# Side-chain swaps in a minibinder for a cupin domain

Our starting design is a 64-residue helical minibinder that lays a long loop against its target, a cupin type-2 domain-containing protein from Alphaproteobacteria.

The target sequence: MPKLDLAAIPQTNATGYPAPFDAPVQGRWYRRLAPAAGMTQLKASHVVLKPGAWSSQRHWHRDIDELLVMVSGEAVLVDDAGEQVIHPGDIIAWPAGVENGHHLQNRSDEDCVFVVAAAGDYESDGGEYPDIDMVFDPDGYARKDGTRYETDRIP

The starting binder: SEEEELRAMGLTEAEIKDVFYRHKMYQSPLGGSRYSPKQKHLLMLEIAEEVLEDRRRGRPLQYR

The predicted pose of the binder on its target:
């Protein structure tokens, strides 16, 4: 059935971020839509951000386009231009290779819900987290000097 | 090889393809989500258990 049954798709707050960078995303609950739908070319998540939660550490991608649609509630978009409130129906796009670190923060007292989709070259992709000593590549997370973060946690 | 490991767990060839499909598509688009080689291997084993559970419950493969 092309209409996804969200109640049937597992929800998790798991993250692969090493401590302490995992703390802000503990209130980020998401469903992986691509495997549920049999999609092979597009990754997507249905996301509920609890009050106080972040969508991610602030980051950008070298080889991945991202598209976000706010569904309900509100969040603050933080990027190089500053802060702006995102309302239901707003759409945010981040083209690959634009080094504008971004994320959302739910600074309200209610849940917010969005859908994010992404496509591109995951085999080559990497990126940076401007606010912390971390980068990512196809093999995980490293410090900006190249040393790896160690973790056994499975997101 | 990972394929031989999955066969040893009792997965069929079609199920092994489904494990690798789910493994590739499991990666969330959220926030630069990435896995180390150790995490990729552990995730593969967890997905293999999910495929075996799907078989036990009569659910179809996700890979087409």
């Amino acid at each position: 059935m092309p209409k996804l049954d969200l109640a049937a798709i597992p929800q998790t707050n798991a993250t692969g971020y090493p401590a302490p960078f995992d703390a802000p995303v503990q209130g980020r609950w998401y469903r992986r839509l691509a495997p549920a739908a049999g999609m092979t070319q597009l990754k997507a998540s249905h996301v509920v951000l609890k009050p106080g939660a972040w969508s991610s550490q602030r980051h950008w991608h070298r080889d991945i386009d991202e598209l976000l649609v706010m569904v309900s509630g509100e969040a603050v978009l933080v990027d190089d231009a500053g802060e702006q409130v995102i309302h239901p129906g707003d759409i945010i796009a981040w083209p690959a290779g634009v080094e504008n670190g971004h994320h959302l923060q739910n600074r309200s007292d209610e849940d917010c819900v969005f859908v994010v989709a992404a496509a591109g070259d995951y085999e080559s992709d990497g990126g940076e987290y401007p606010d912390i000593d971390m980068v990512f590549d196809p093999d995980g997370y490293a410090r900006k000097d190249g040393t790896r973060y160690e973790t056994d946690r499975i997101p | 090889s990972e394929e031989e490991e999955l066969r040893a767990m009792g997965l069929t060839e079609a199920e092994i393809k489904d494990v690798f499909y789910r493994h590739k598509m499991y990666q969330s688009p959220l926030g630069g989500s990435r896995y180390s080689p150790k995490q990729k291997h552990l995730l593969m084993l967890e997905i293999a258990e999910e495929v075996l559970e799907d078989r036990r419950r009569g659910r179809p493969l996700q890979y087409r």

Every structure and every change in binding here comes from computation, not measurement.

In the binder's loop, P29 and L30 rest on the target's strands, while the backbone of G31 and G32 hydrogen-bonds to target tyrosines. The binder's second helix lies by target T40 and R32, and its third runs along the target's tail, around I154. We make each variant from the current lead, the best design so far.

## K24R and Q39H

Binder K24 only grazes target K43. Binder Q39 hydrogen-bonds to the backbone of target R153 and leans on I154. After both swaps, the predicted interface is less stable. The variant has no reliable placement, so we cannot read new contacts or blame either swap.

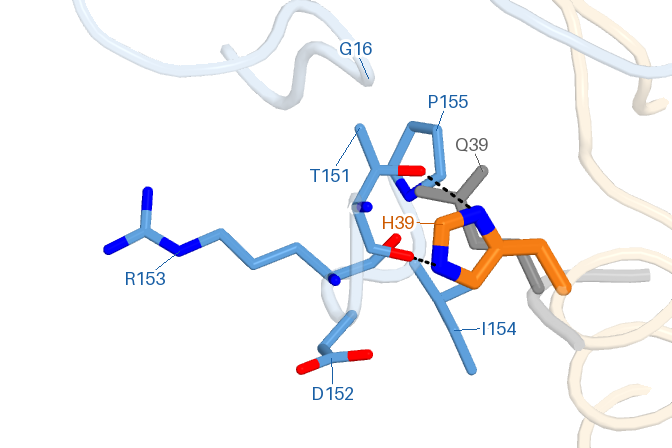
Q39H near target R153, I154 and P155, with the old side chain gray, the new one orange and target residues blue. Each close-up shows one of several predicted models, with close polar atoms joined by dashes; the discussion ignores those that don't recur across predictions.

## P37Y

Binder P37, early in the third helix, rests against target D139. With tyrosine there, the binder is predicted to underperform the current lead. Its position becomes uncertain; proline often suits the start of a helix, and may be holding this one in shape.

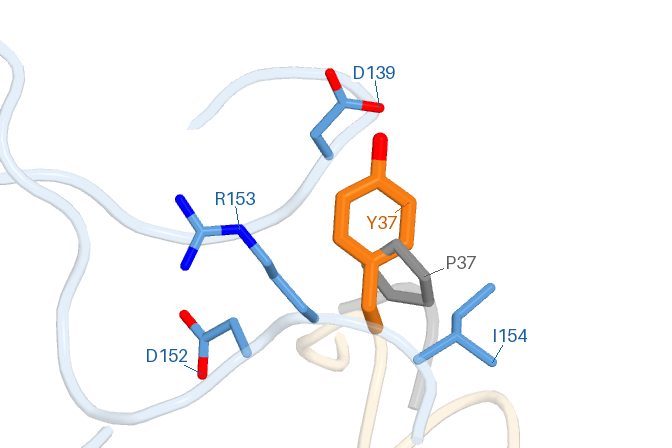
P37Y near target D139 and D152.

## Y26P and L43I

Binder Y26 lies against target R32, bonds to it through the backbone, and also hydrogen-bonds to the backbone of target P155. Binder L43 touches target I154. The modelled interaction suffers, and no dependable pose emerges. Proline could distort the second helix, though isoleucine may contribute too.

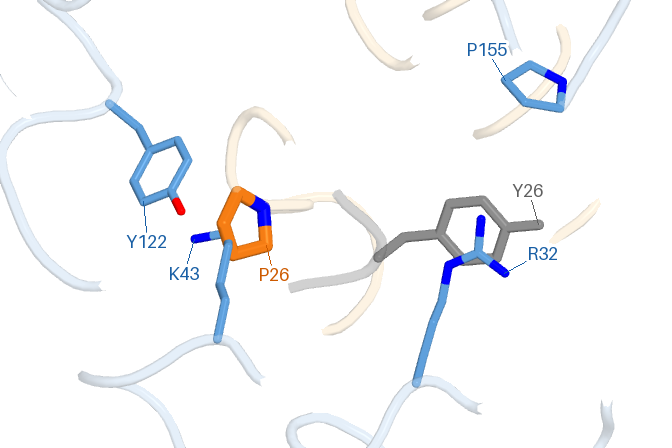
Y26P, laid onto the earlier design's pose, with target R32 and P155.

## Q39R and Y63R

Here arginine replaces both Q39, the binder's link to target R153 and I154, and Y63, which has no lasting contact. Should the binder carry both, its affinity is expected to fall. With the arrangement unresolved, the cause stays open.

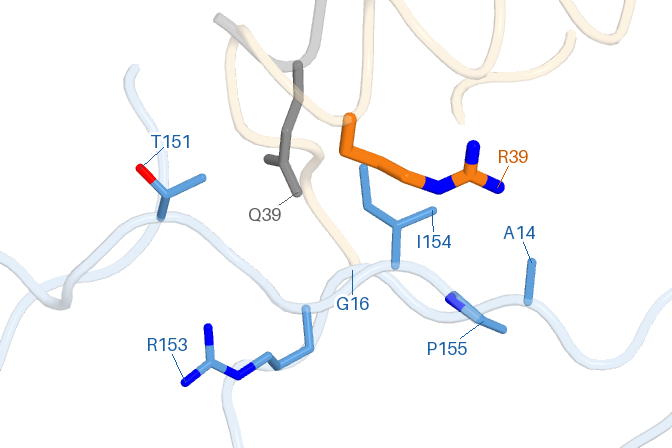
Q39R near target R153, I154 and P155.

## R34P

Binder loop residue R34 forms a salt bridge with target D125, bonds through its backbone to Y141, and touches Y122, F136, D137 and G140. With proline, the predicted interface is about as stable as before, so we keep the current lead.

The proline nestles against target F136, G140 and Y141, and binder Y35 gains a hydrogen bond to the backbone of target P155. These contacts, and perhaps a stiffer loop, may offset the lost salt bridge.

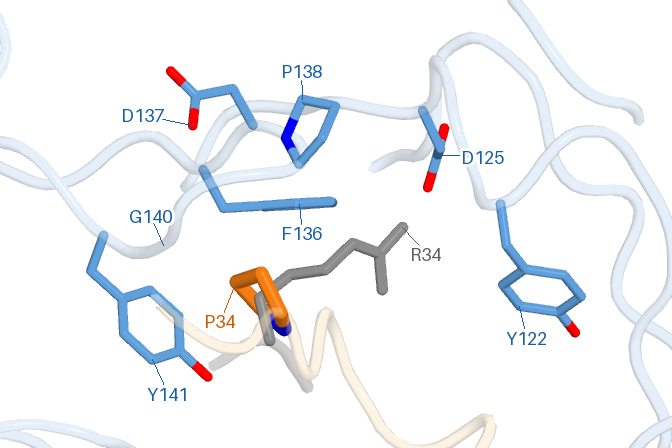
R34P among target D125, F136, G140 and Y141.

## K24R and R64M

Binder K24 sits at the fringe of target K43, and the terminal R64 has no regular partner. This variant is predicted to underperform the current lead. It cannot be placed with confidence, something those sparse original contacts do not explain.

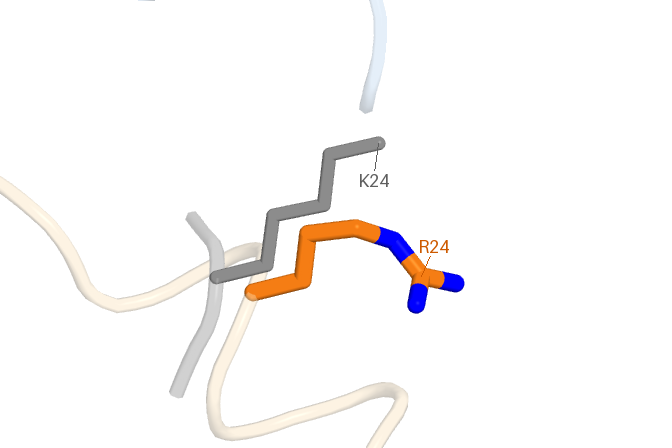
K24R, with no target residue close enough to draw.

## Y26N and S36T

Asparagine replaces the binder ring that lies on target R32, and threonine replaces S36, which skims target D139, G140 and T151. The computed interaction suffers, leaving the binding geometry in doubt. Losing an aromatic face against arginine is a plausible cause, but this pair cannot establish it.

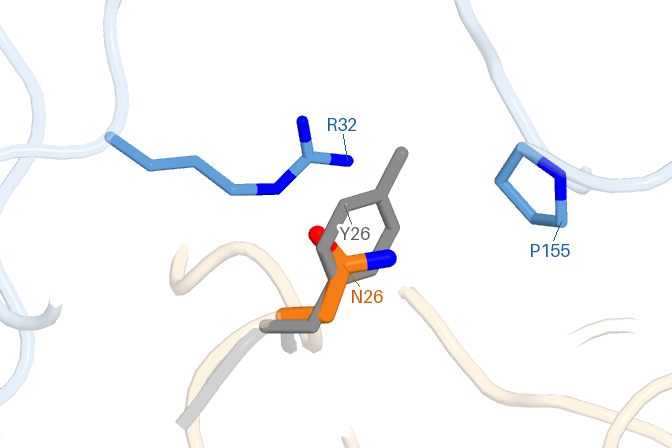
Y26N beside target R32 and P155.

## G32T and R34S

The backbone of binder G32 hydrogen-bonds to target Y129 and Y141, and binder R34 bridges to target D125. With both swaps, affinity is expected to fall, and no convincing pose is found. Since position 34 tolerates proline, suspicion leans toward threonine crowding the glycine's place, although serine is not tested alone.

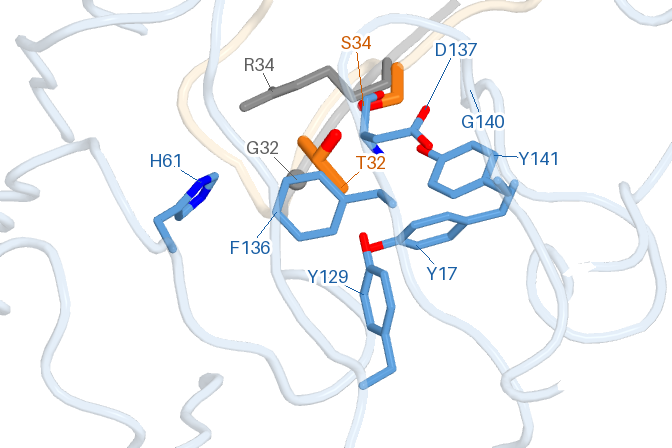
G32T and R34S near target Y17, Y129, F136 and Y141.

## K24S and Q62D

Binder K24 brushes target K43, while binder Q62 makes no persistent contact. After these swaps, the predicted interface is much less stable. The variant has no trustworthy placement, and the old contacts offer no explanation for so large a drop.

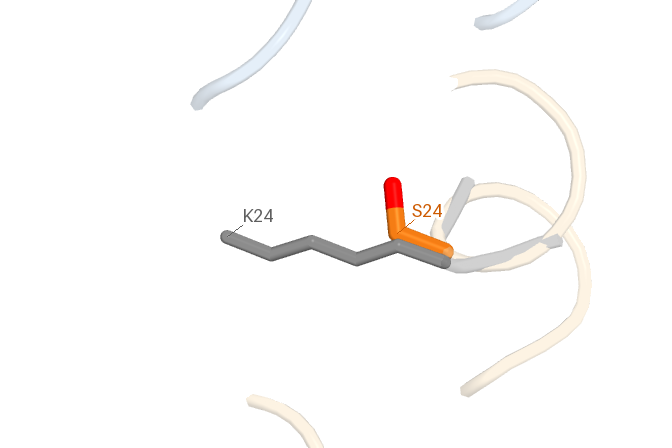
K24S, laid onto the earlier design's pose, with no target residue close enough to draw.

## Y21L

Binder Y21, in the second helix, presses against target T40. With leucine, the binder is predicted to outbind the current lead by a wide margin, and we carry Y21L forward.

Leucine itself hardly reaches T40. The gains are elsewhere: binder M25 meets target K43, and binder Y63 touches target G38 and hydrogen-bonds to the backbone of M39. The smaller side chain may let its neighbours settle onto the target.

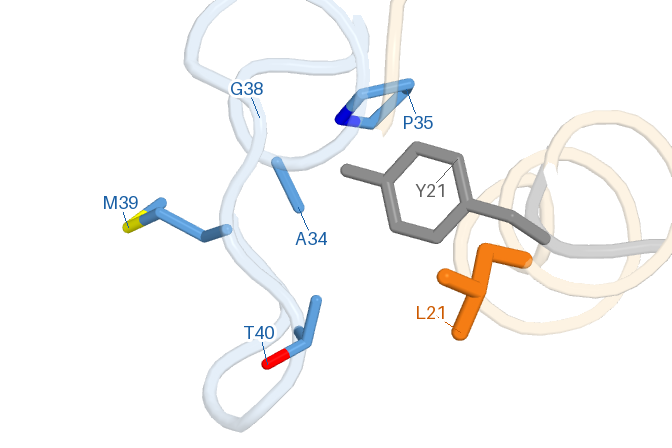
Y21L beside target G38, M39 and T40.

## Q39D and K40R

Binder Q39 engages target R153 and I154. Binder K40 bonds to the backbone of target P138 and forms a salt bridge with D139. The modelled interaction suffers.

Arginine keeps both of lysine's links, but aspartate only skirts target T151, D152 and R153. Binder L42 also loses target I154, and binder R34 loses target Y122. Aspartate is the likelier culprit, being short and negatively charged beside the target's D152.

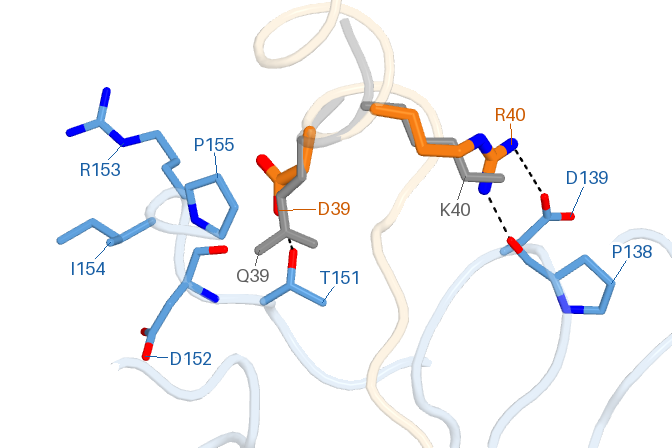
Q39D and K40R near target P138, D139, D152 and I154.

## Q62L

In the current lead, binder Q62 hydrogen-bonds to the backbone of target P35. Should the binder carry leucine here, its predicted affinity holds roughly steady, and we leave the swap behind.

Leucine lies against target P35 and G38, apparently an even trade of a polar bond for nonpolar contact. The hydrogen bond to target P155 also passes from binder Y26 to Y35.

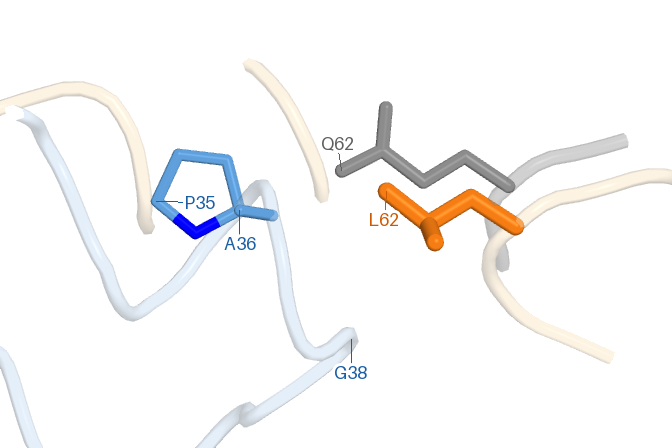
Q62L near target P35, A36 and G38.

## K24Y and L42E

Binder K24 now bonds through its backbone to target K43, and binder L42 rests on target I154. The predicted interface is about as stable after these swaps, so the current lead stays.

Tyrosine keeps the backbone bond and adds contact with target K43 and Y122. Glutamate scarcely reaches I154, and binder Q27, S28 and L30 lose contacts with target K43, S45 and V116, respectively. Gains and losses may cancel.

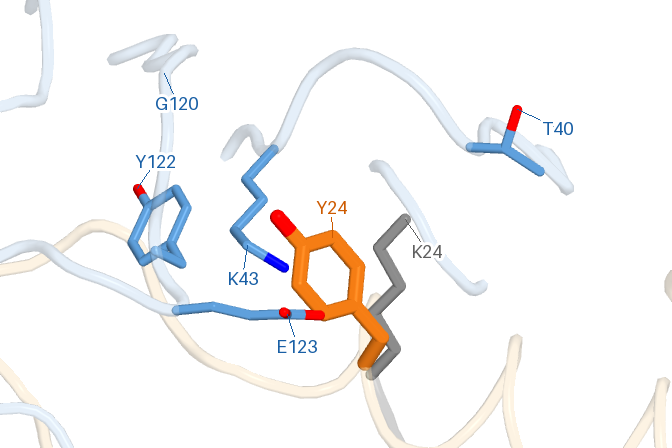
K24Y beside target K43, Y122 and E123.

## H23R and Y63K

Binder H23 has no steady partner, while binder Y63 touches target G38 and T40 and bonds to the backbone of M39. This variant is predicted to outbind the current lead, and both swaps go forward.

Neither new side chain holds the target consistently. Binder Q27 trades contact with target K43 and Y122 for a backbone bond to K43. Binder Y35 reaches target I154 and takes over Y26's bond to P155. The benefit seems indirect, and we cannot assign it to either swap.

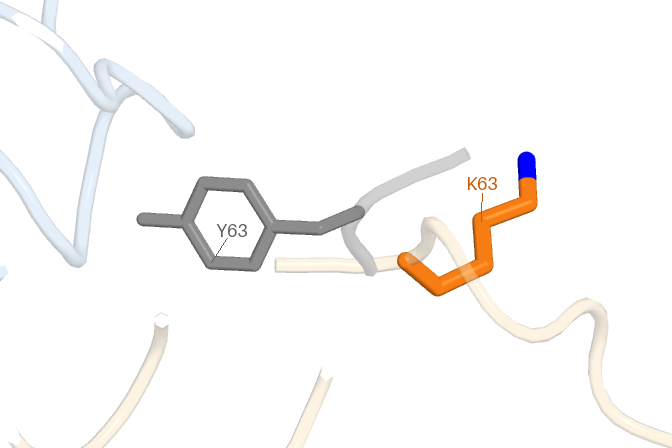
Y63K, with the old binder laid onto the new pose and no target residue close enough to draw.

## P37M and R64Q

Binder P37 sits against target D139, and binder R64 has no stable contact. The computed interaction suffers. Methionine still touches D139 and glutamine grazes target T40, so the contacts explain little. As with P37Y, losing proline may unsettle the start of the helix.

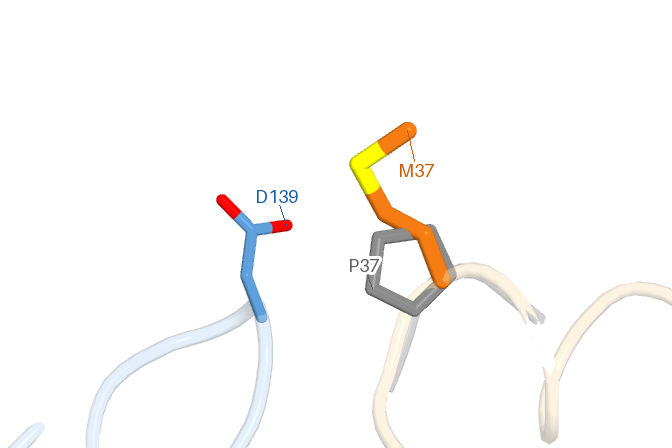
P37M beside target D139.

## Y26F

Binder Y26 lies on target R32 and bonds to it through the backbone. With phenylalanine, affinity is expected to hold about steady, and we retain tyrosine. Both contacts survive, suggesting that the ring matters more than its hydroxyl. That fits the poorer predictions for the variants containing proline or asparagine here.

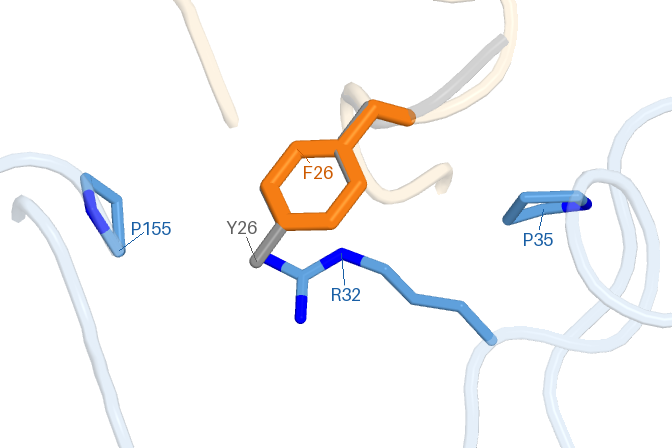
Y26F near target R32, P35 and P155.

## M25A

Binder M25 reaches from the second helix to target T40, L42 and K43. With alanine, the predicted interface is less stable.

Alanine makes only glancing contacts. Binder Q27 regains target Y122 but loses its backbone bond to K43, and binder Y35 loses target I154. Methionine's long, nonpolar side chain probably fills space that a methyl group cannot.

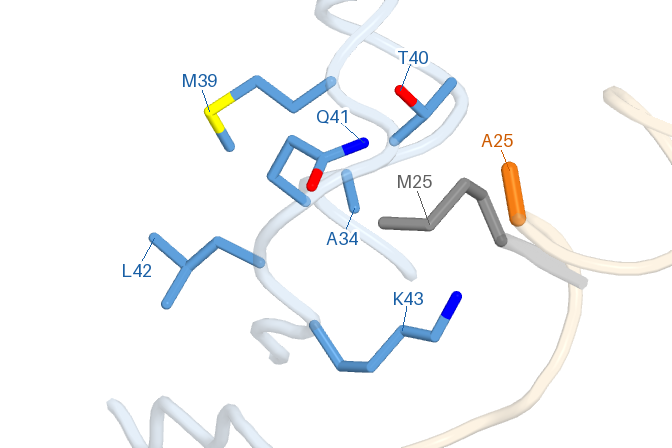
M25A near target T40, L42 and K43.

## P29N and G31L

Binder P29 sits on target K43, A44 and S45, and the backbone of binder G31 bonds to target Y17 and Y129. This variant is predicted to underperform the current lead by a large margin.

The loop rearranges: asparagine meets target H61 and Y122, and leucine meets target R28 and Y30, giving up the glycine's bonds. Binder L30 leaves target R28, Y30 and S45 for E66 and A118. The original fit probably depends on proline's rigidity, glycine's small size, or both.

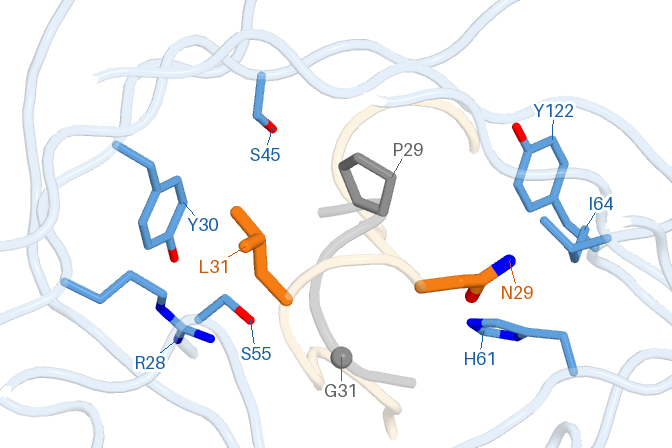
P29N and G31L among target R28, Y30, H61 and Y122.

## Q39F and Q62L

Binder Q39 bonds to the backbone of target R153 and touches I154, while Q62 now has no steady contact. The modelled interaction benefits, and we keep both swaps.

Phenylalanine covers target I154 and P155, and leucine settles on target G38 and T40. Binder K24 and M25 gain target Y122, which binder R34 loses, and binder Y35 gives up its contact with target I154 and its bond to P155. A nonpolar ring plausibly suits this patch better than the histidine, arginine or aspartate tried earlier. Q62L alone was neutral, but on a different lead, so the credit may be shared.

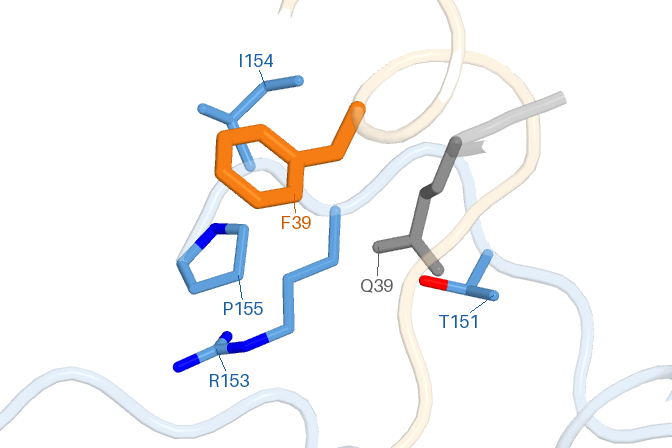
Q39F against target I154 and P155.

## What the predictions favor

The best design carries Y21L, H23R, Q39F, Q62L and Y63K. It is predicted to bind far better than the start, with a confidently modelled interface.

Its sequence: SEEEELRAMGLTEAEIKDVFLRRKMYQSPLGGSRYSPKFKHLLMLEIAEEVLEDRRRGRPLLKR

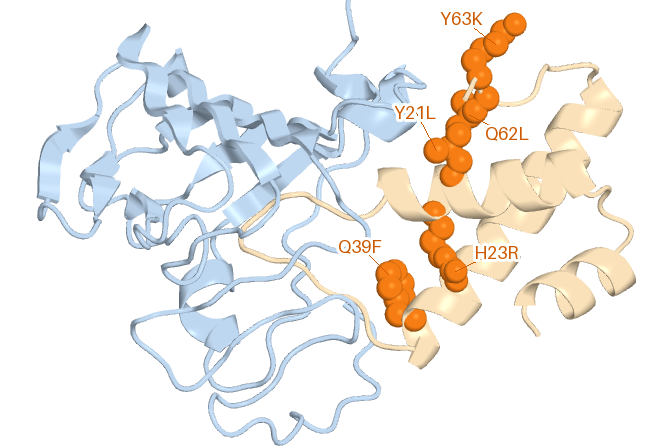
The final complex, with the target pale blue, the binder pale orange and side chains that differ from the start as orange spheres.

The predictions favor preserving the binder's central loop: P29 and L30 against the target's strands, and glycines at 31 and 32, whose backbone reaches target Y17, Y129 and Y141. Binder position 34 accepts either arginine or proline against target F136 and G140.

In the binder's second helix, they favor leucine over tyrosine at 21, a long nonpolar side chain at 25 beside target T40, L42 and K43, and an aromatic ring at 26 against target R32. Further along, they favor proline at 37 and nonpolar contact with target I154 and P155, supplied by F39 with support from L42. Binder L62 adds contact at target G38 and T40, while R23 and K63 are supported only as a pair.

The changes to avoid are shrinking M25 and replacing P37. Bulk at the loop glycines, charge at 39 and loss of the ring at 26 also look unfavorable, though that evidence comes from paired swaps.